Researcher: How does an antibody grip a helical surface crowded with lysine and arginine, yet dotted with acidic and hydrophobic side chains? That is the problem posed by small ribosomal subunit protein bS20 from Puia dinghuensis.

The target is: MANHKATKKDVRQAEKRRDRNRYYGKTTRNAIRDLRAIKEQKEAGEKMPEVASMIDKLAKKGVIHKNKAANLKSKLARKVNSLAAAK

The starting Fv is: VH: QVQLVQSGAEVKKPGSSVKVSCKASGGPYPPPRIGWVRQAPGQGLEWVGSVSMILGVANYARKFQGRVTITADKSSNIAYMELTSLRFEDTAVYYCARVEATYDKEDDENVPSYIDVWGQGTTVTVSS VL: QSALTQPPSASGSPGQSVTISCTGTYNNVGYPGPVSWYQQHAGKVPKLMIFEDSKRASGVPDRFSGSKSGNTASLTVSGLQAEDEADYYCSSYDRSTRRIVFGGGTKLTVL

The two are predicted to dock like this:
């Protein structure tokens, strides 16, 4: 009886954690795509910090490795810098 | 279960503007992207554009570029579509939509792909 | 202007099968996973039937199937029933224009 209660709690908690990580993983990937689609450097630069924070939160939660988070942020920074301010 | 509820029907004159709202409610996770699709009387479905409910960044079909603004109020889970310089041809039912993503393995990115939840539609009539 | 080409109409008798085509390019139909299909009864909101080329949406009967060959996607409705009479739209993400596009729609008549 005690083992059944602990097992059900563990399964429910694991399902909640998996659902939450899937949601945040999906929203972060969507945000990365949206940032890559911005053509104006000023707007991309304004949104970059929020996307970087989302990527860092995935790494803190263990959804992605911190090396992958660093790689993603580096690629995005190069993309944003490549837009160069236009006059 | 996520539901999309839109604002009511509008009757507008040519040259004016309309702003339609779409409130997302239900379910444990709010939609990350809301799109807009219109359908003129007797015509097919036509993509208008979408907005990220996370970043507030919008994307518009080329036909509407310059006349449409799609915005997000993230705190209330409401998306808005505003269409300006209305013409008789803009008479249509305007649907908001939950846009789901699909992984494109060739380009290694998630792309907006399909609509699994539709709003009830908002009829906009442009008449003199 | 429809980016995806569908026949304007299709018909079949009860119990038969009908196939509706949706033709585009590699960048909007041919690449893996972009195609979805919607059913719309007269005066009603569209309903998702098929997504990611061939996956059925929840609650959609298995007599509805999606397939693709080259740059042509197909919706097949087998065991045709009267309630299948509706308009059917294909849709995809066009990665060259980075926009969702729709076919012009096909009016399916059950004879």
């Amino acid at each position: 009886m005690a083992n059944h209660k602990a097992t059900k709690k563990d399964v429910r908690q694991a399902e909640k954690r998996r659902d939450r990580n899937r949601y945040y993983g999906k929203t972060t990937r969507n945000a990365i795509r949206d940032l890559r689609a911005i053509k104006e450097q000023k707007e991309a630069g304004e949104k970059m910090p929020e996307v970087a924070s989302m990527i860092d939160k995935l790494a803190k939660k263990g959804v992605i490795h911190k090396n992958k988070a660093a790689n993603l942020k580096s690629k995005l920074a190069r993309k944003v810098n490549s837009l160069a301010a236009a006059k | 279960q996520v539901q999309l509820v839109q604002s009511g029907a509008e009757v507008k004159k040519p040259g004016s503007s309309v702003k339609v709202s779409c409130k997302a409610s239900g379910g444990p996770y709010p939609p990350p992207r809301i799109g807009w699709v219109r359908q003129a009387p007797g015509q097919g479905l036509e993509w208008v554009g979408s907005v990220s409910m996370i970043l507030g960044v919008a994307n518009y079909a080329r036909k509407f570029q310059g006349r449409v603004t799609i915005t997000a109020d993230k705190s209330s889970n409401i998306a808005y579509m505003e269409l300006t310089s209305l013409r008789f041809e803009d008479t249509a039912v305007y649907y908001c939509a939950r846009v789901e993503a699909t992984y494109d393995k060739e380009d290694d990115e998630n792309v907006p792909s399909y609509i699994d939840v539709w709003g009830q539609g908002t009829t906009v009539t442009v008449s003199s | 202007q429809s980016a995806l080409t569908q026949p304007p109409s299709a018909s079949g008798s009860p119990g038969q099968s009908v196939t509706i085509s949706c033709t585009g390019t590699y960048n909007n139909v041919g690449y893996p996973g972009p195609v979805s299909w919607y059913q719309q009864h007269a005066g009603k909101v569209p309903k998702l039937m098929i997504f990611e080329d061939s996956k059925r949406a929840s609650g959609v009967p298995d007599r509805f199937s999606g397939s693709k060959s080259g740059n042509t996607a197909s919706l097949t409705v087998s065991g045709l029933q009267a309630e299948d009479e509706a308009d059917y739209y294909c849709s995809s993400y066009d990665r060259s224009t980075r926009r969702i596009v729709f076919g012009g729609g096909t009016k399916l008549t059950v004879l």

Modeller: Every structure and binding verdict here is computed, not measured. Numbering runs sequentially along each chain. Binder residues carry VH or VL, and the rest belong to the target.

Researcher: My claim is that VH I54L + VH P112H binds better than the starting design. Agree or disagree?

Modeller: Disagree; it is predicted to bind worse. At the start, VH I54 in CDR-H2 rests against target M54, and VH P112 in CDR-H3 against target R33. The candidate has no reliable pose, so its contacts cannot tell us which edit is responsible.

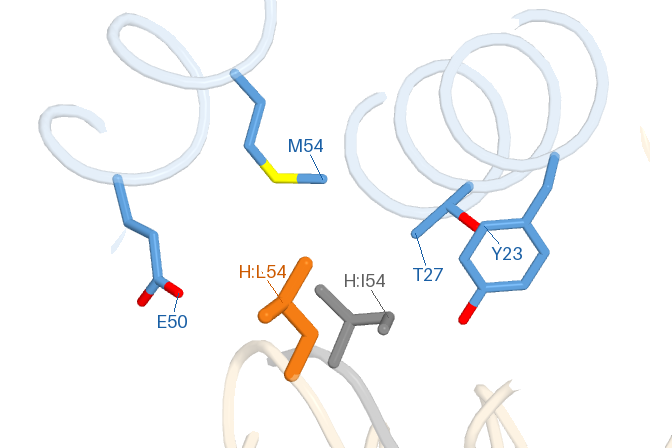
VH I54L near target Y23, T27, E50 and M54, with the old side chain gray, the new one orange and target residues blue. The close-ups each come from a single predicted structure, whose polar contacts are dashed; the description keeps to bonds found in a majority of the models.

Researcher: Is binding preserved with VH Y29W + VH V57M?

Modeller: No, predicted binding is reduced. VH Y29 in CDR-H1 lies against target D19, R20 and Y23 and hydrogen-bonds to the R20 backbone, while VH V57 in CDR-H2 meets target I38 and K47. Both replacements are larger, but this candidate cannot be placed with confidence, so crowding is only a guess.

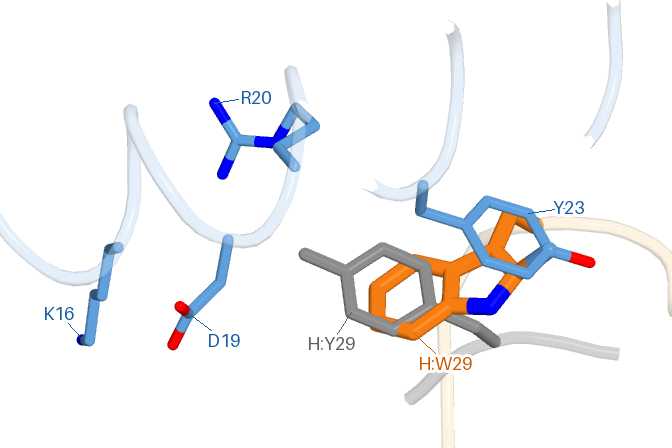
VH Y29W beside target K16, D19, R20 and Y23.

Researcher: Does VH L55H make a better or a worse binder?

Modeller: A far worse one, by prediction. VH L55 in CDR-H2 nestles against target A31, E50 and V51, and its backbone hydrogen-bonds to target K47. The candidate's pose is uncertain, but a polar, flat imidazole plausibly fits poorly where leucine covers small hydrophobic side chains.

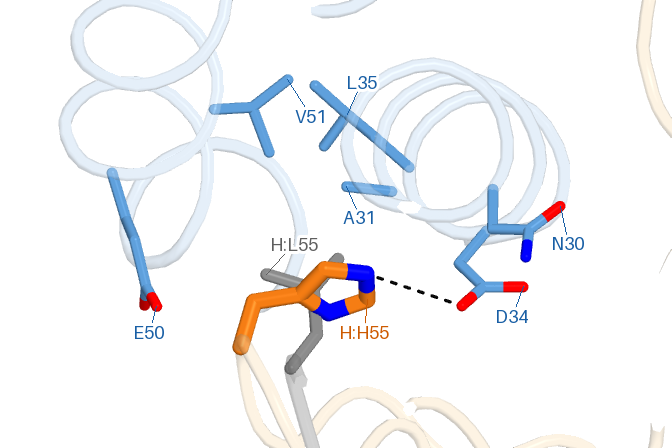
VH L55H among target N30, A31, D34, L35, E50 and V51.

Researcher: Would switching to VH Y29R + VH V57P improve our hit?

Modeller: No, it is a predicted setback, again without a dependable pose. Arginine puts positive charge where the ring lay against target R20, and proline constrains the backbone near target I38 and K47. Either could hurt. The starting design remains the current lead.

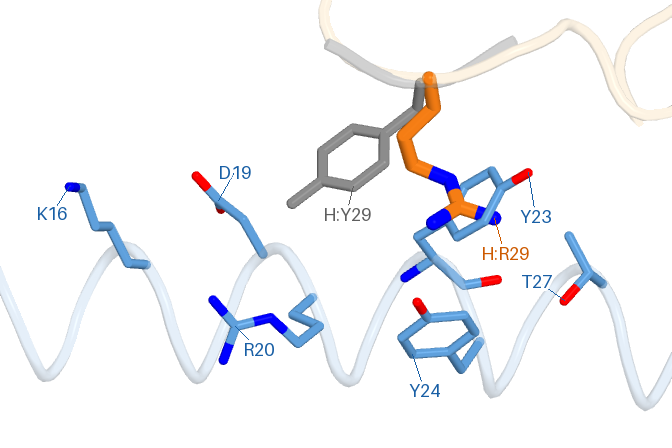
VH Y29R, laid onto the earlier design's pose, with target K16, D19, R20, Y23, Y24 and T27.

Researcher: Does VH N110D hold onto the target as well as before?

Modeller: Yes, and it is predicted to hold better. In CDR-H3, VH N110 leans on target R29 and makes a backbone hydrogen bond to target R33. Aspartate, similar in size, stays against R29 and adds a salt bridge to it. That charge pairing probably outweighs the loss of contacts such as VH S52 with target D34 and VH V57 with target I38. This becomes the current lead.

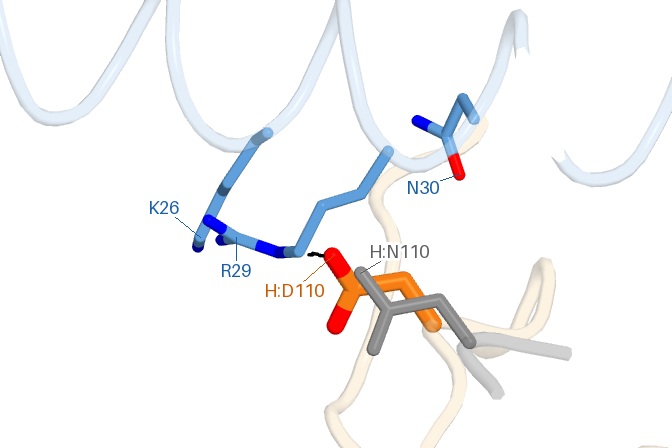
VH N110D beside target K26, R29 and N30.

Researcher: Is VH Y29W + VH P30M worth pursuing for binding?

Modeller: No, it is expected to bind worse than the current lead. Tryptophan still covers target R20 and Y23, but loses the contact with target D19 and the hydrogen bond to the R20 backbone. VH M30 keeps proline's backbone bond to Y23. The visible losses are at VH 29, though removing proline may also loosen CDR-H1.

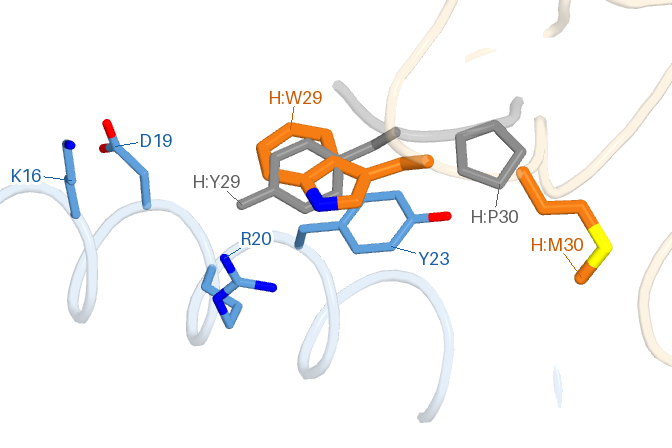
VH Y29W + VH P30M near target K16, D19, R20 and Y23.

Researcher: I claim that VH R33H beats the current lead. Do you agree?

Modeller: I disagree; its predicted binding is weaker. VH R33 in CDR-H1 forms a salt bridge with target D34, despite sitting near the like-charged target R33. Histidine touches target N30 and offers D34 only a hydrogen bond. VH E109 and VL Y93 also lose hold of target R33. The salt bridge seems worth the nearby repulsion.

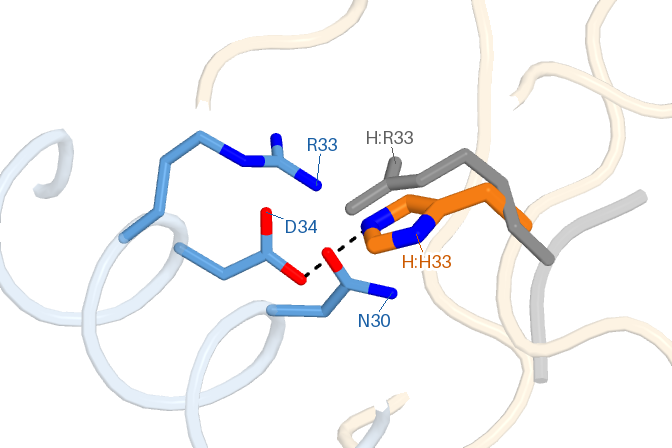
VH R33H with target N30, R33 and D34.

Researcher: Does binding survive VH S52D + VH A101L?

Modeller: Yes, it is essentially preserved in the prediction. VH S52 in CDR-H2 only grazes target D34, and aspartate sets a like charge against it. In CDR-H3, VH A101 just brushes target K26 and N30, whereas leucine presses on target R29 and N30. VH Y29 also loses its hydrogen bond. Gains and costs may cancel, and neither edit is carried forward.

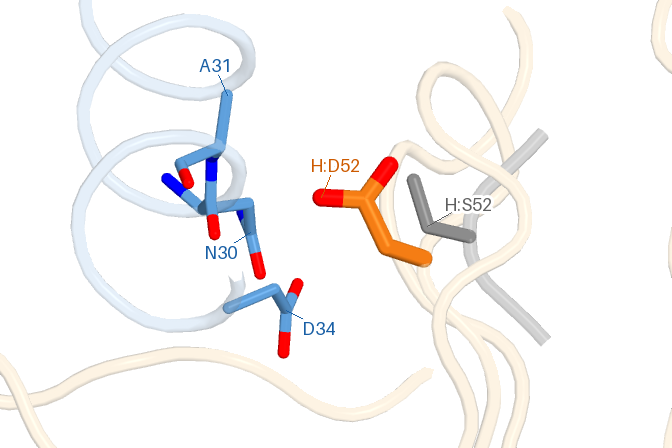
VH S52D beside target N30, A31 and D34.

Researcher: For VH Y29E + VH P30V, is the result a better or a worse binder?

Modeller: A much worse binder, as modelled. Glutamate keeps only tyrosine's contact with target Y23 and forms no salt bridge with target R20. Valine loses proline's backbone bond to Y23, and VH P32 comes away from target T27. Together the edits appear to undo much of the CDR-H1 grip, so an acid near a basic patch is no guarantee of a gain.

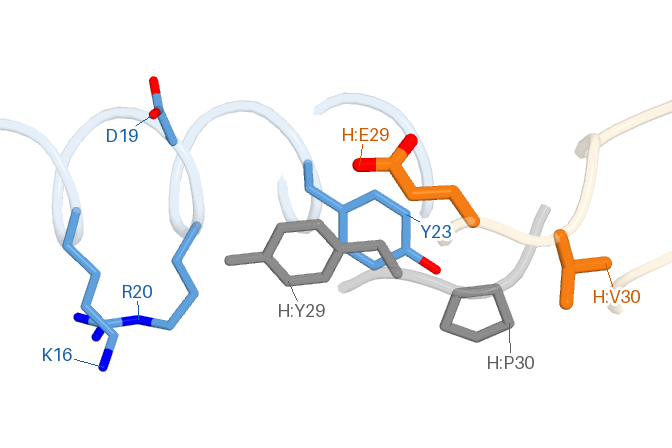
VH Y29E + VH P30V near target K16, D19, R20 and Y23.

Researcher: Would replacing the current lead with VH I54F be an improvement?

Modeller: No, a step back in predicted binding. Phenylalanine meets target M54 just as isoleucine does, and VH E109 even gains a salt bridge with target R36. The contacts do not explain this result.

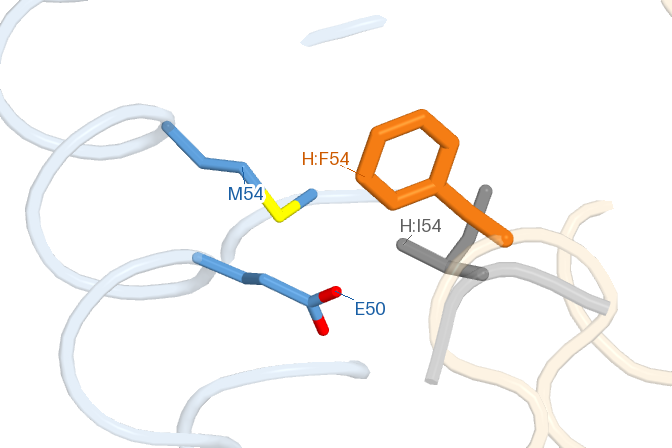
VH I54F next to target E50 and M54.

Researcher: Does VH P32R + VH P112D keep as firm a hold?

Modeller: Yes, and a firmer one is predicted. In CDR-H1, VH P32 touches just target T27, while arginine stretches along target Y23, K26 and T27, despite sharing the charge of K26. At VH 112, aspartate turns simple contact with target R33 into a salt bridge, although VL Y93 loses its hydrogen bond there. Wider coverage and charge pairing may both help, but their shares cannot be separated. Both edits join VH N110D in the current lead.

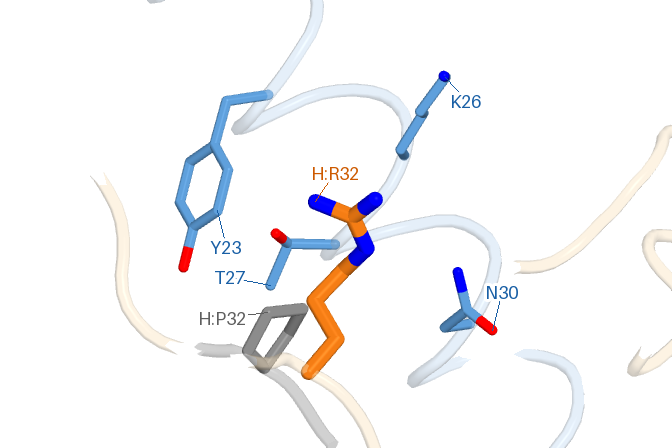
VH P32R alongside target Y23, K26, T27 and N30.

Researcher: Is VH Y29R on its own worth pursuing?

Modeller: No, the prediction is weaker binding. Arginine stays on target Y23 but gives up both the packing against target R20 and the hydrogen bond to its backbone. VH P30 loses its bond to Y23 too. This isolates the position, and suggests that tyrosine's ring and hydroxyl together suit it, which fits the tryptophan and glutamate candidates as well.

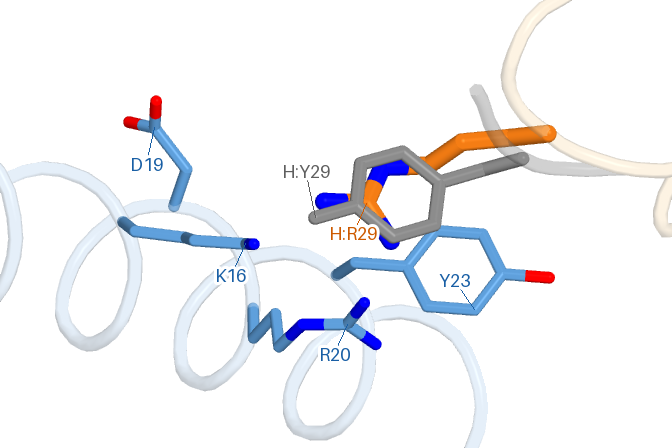
VH Y29R facing target K16, D19, R20 and Y23.

Researcher: Suppose I claim that VH V57L + VH D110G outdoes the current lead. Agree or disagree?

Modeller: Agree, it is predicted to bind better. VH V57 reaches only target I38, whereas the longer leucine also meets target D34, E43 and K47. Glycine gives up the salt bridge to target R29, but its backbone hydrogen-bonds to the R29 backbone and to target N30. VH R32, VH R33 and VH A101 gain hydrogen bonds to target T27, N30 and K26 respectively. Glycine may let the loop settle closer, though neither edit can be credited alone. Both enter the current lead.

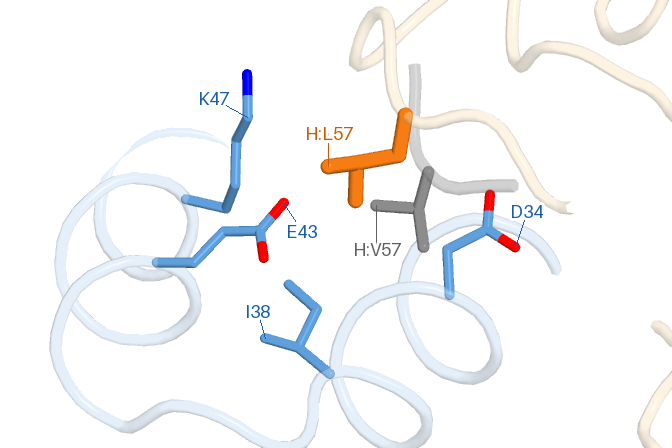
VH V57L among target D34, I38, E43 and K47.

Researcher: Is binding maintained with VH I54S + VL R98W?

Modeller: No, predicted binding drops sharply. VH I54 lies against target T27 and M54, but the small, polar serine leaves M54 and only skims target T27 and E50. In CDR-L3, VL R98 touches target A37 and sits near the like-charged target R33. Tryptophan removes that repulsion and spreads over target R33, R36 and A37. The lost hydrophobic contact looks the likelier cause, but the edits are not tested apart.

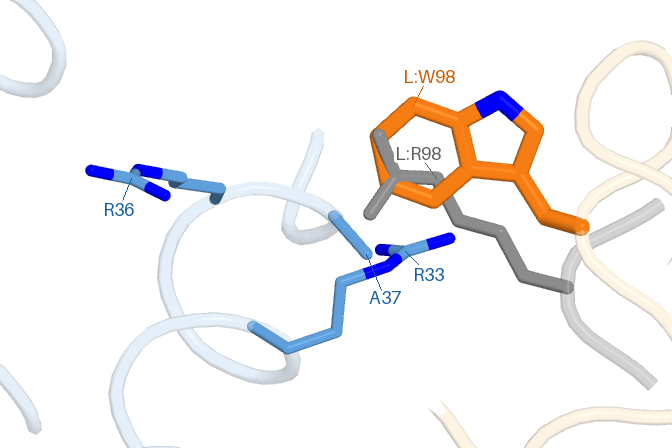
VL R98W against target R33, R36 and A37.

Researcher: Does VH E109Q + VH V111Y give a better or a worse binder?

Modeller: A worse one, according to the prediction. In CDR-H3, VH E109 lies against target R33 and R36 and forms a salt bridge with R36, while neutral glutamine merely rests on R36. VH V111 sits against target R33, which the bulkier tyrosine hardly reaches. The hydrogen bonds recently gained by VH R32, VH R33 and VH A101 vanish too, suggesting that the pair disturbs the wider fit.

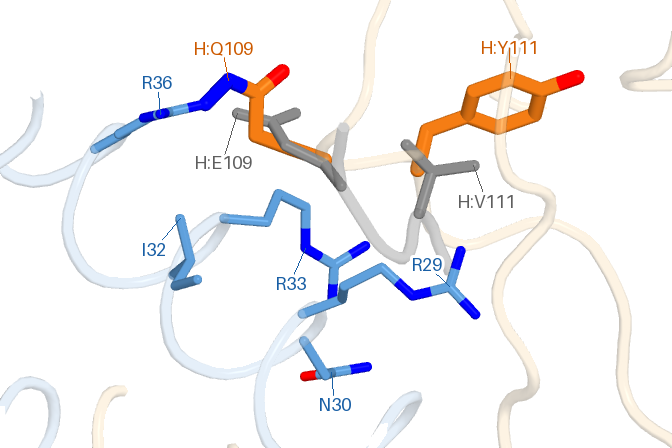
VH E109Q + VH V111Y near target R29, N30, I32, R33 and R36.

Researcher: Which design comes out best overall?

Modeller: The one carrying VH P32R + VH V57L + VH N110G + VH P112D, with position 110 reaching glycine by way of aspartate. It is predicted to bind far better than the start, with a confidently modelled interface.

Its sequence is: VH: QVQLVQSGAEVKKPGSSVKVSCKASGGPYPPRRIGWVRQAPGQGLEWVGSVSMILGLANYARKFQGRVTITADKSSNIAYMELTSLRFEDTAVYYCARVEATYDKEDDEGVDSYIDVWGQGTTVTVSS VL: QSALTQPPSASGSPGQSVTISCTGTYNNVGYPGPVSWYQQHAGKVPKLMIFEDSKRASGVPDRFSGSKSGNTASLTVSGLQAEDEADYYCSSYDRSTRRIVFGGGTKLTVL

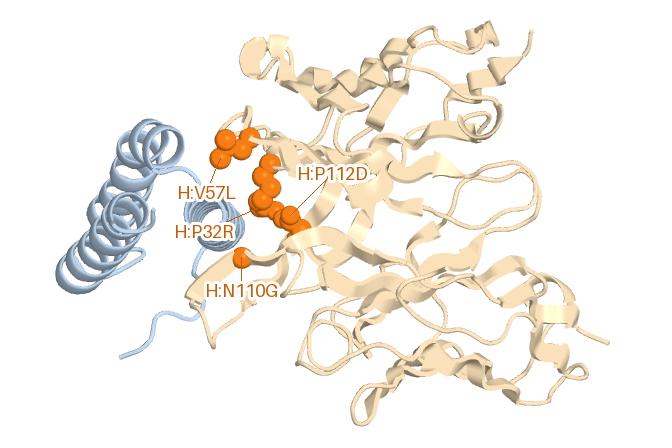
The whole final complex, with the target pale blue, the binder pale orange and side chains that differ from the start as orange spheres.

Researcher: What does this target want from a binder?

Modeller: The predictions favor a chemistry matched to each patch. In CDR-H1, that means tyrosine at VH 29 against target R20 and Y23, and arginine at VH 33 paired with target D34. Arginine at VH 32, lying along target K26, T27 and N30, also features in the best design.

In CDR-H2, they favor branched aliphatic side chains: VH I54 on target M54, VH L55 on target A31 and V51, and VH L57 around target I38.

In CDR-H3, they favor acids facing basic residues: VH D108 with target R29 and K68, VH E109 with target R36, and VH D112 with target R33. At VH 110, aspartate improves on asparagine, yet glycine with backbone hydrogen bonds serves in the best design. VH 32, 57 and 112, and that glycine, are supported only by paired edits.

The predictions argue against replacing VH Y29, putting histidine at VH 33 or 55, or putting phenylalanine at VH 54. With less certainty, they disfavor serine at VH 54 and neutralizing VH E109. Extra bulk or the removal of a like charge does not by itself promise better predicted binding.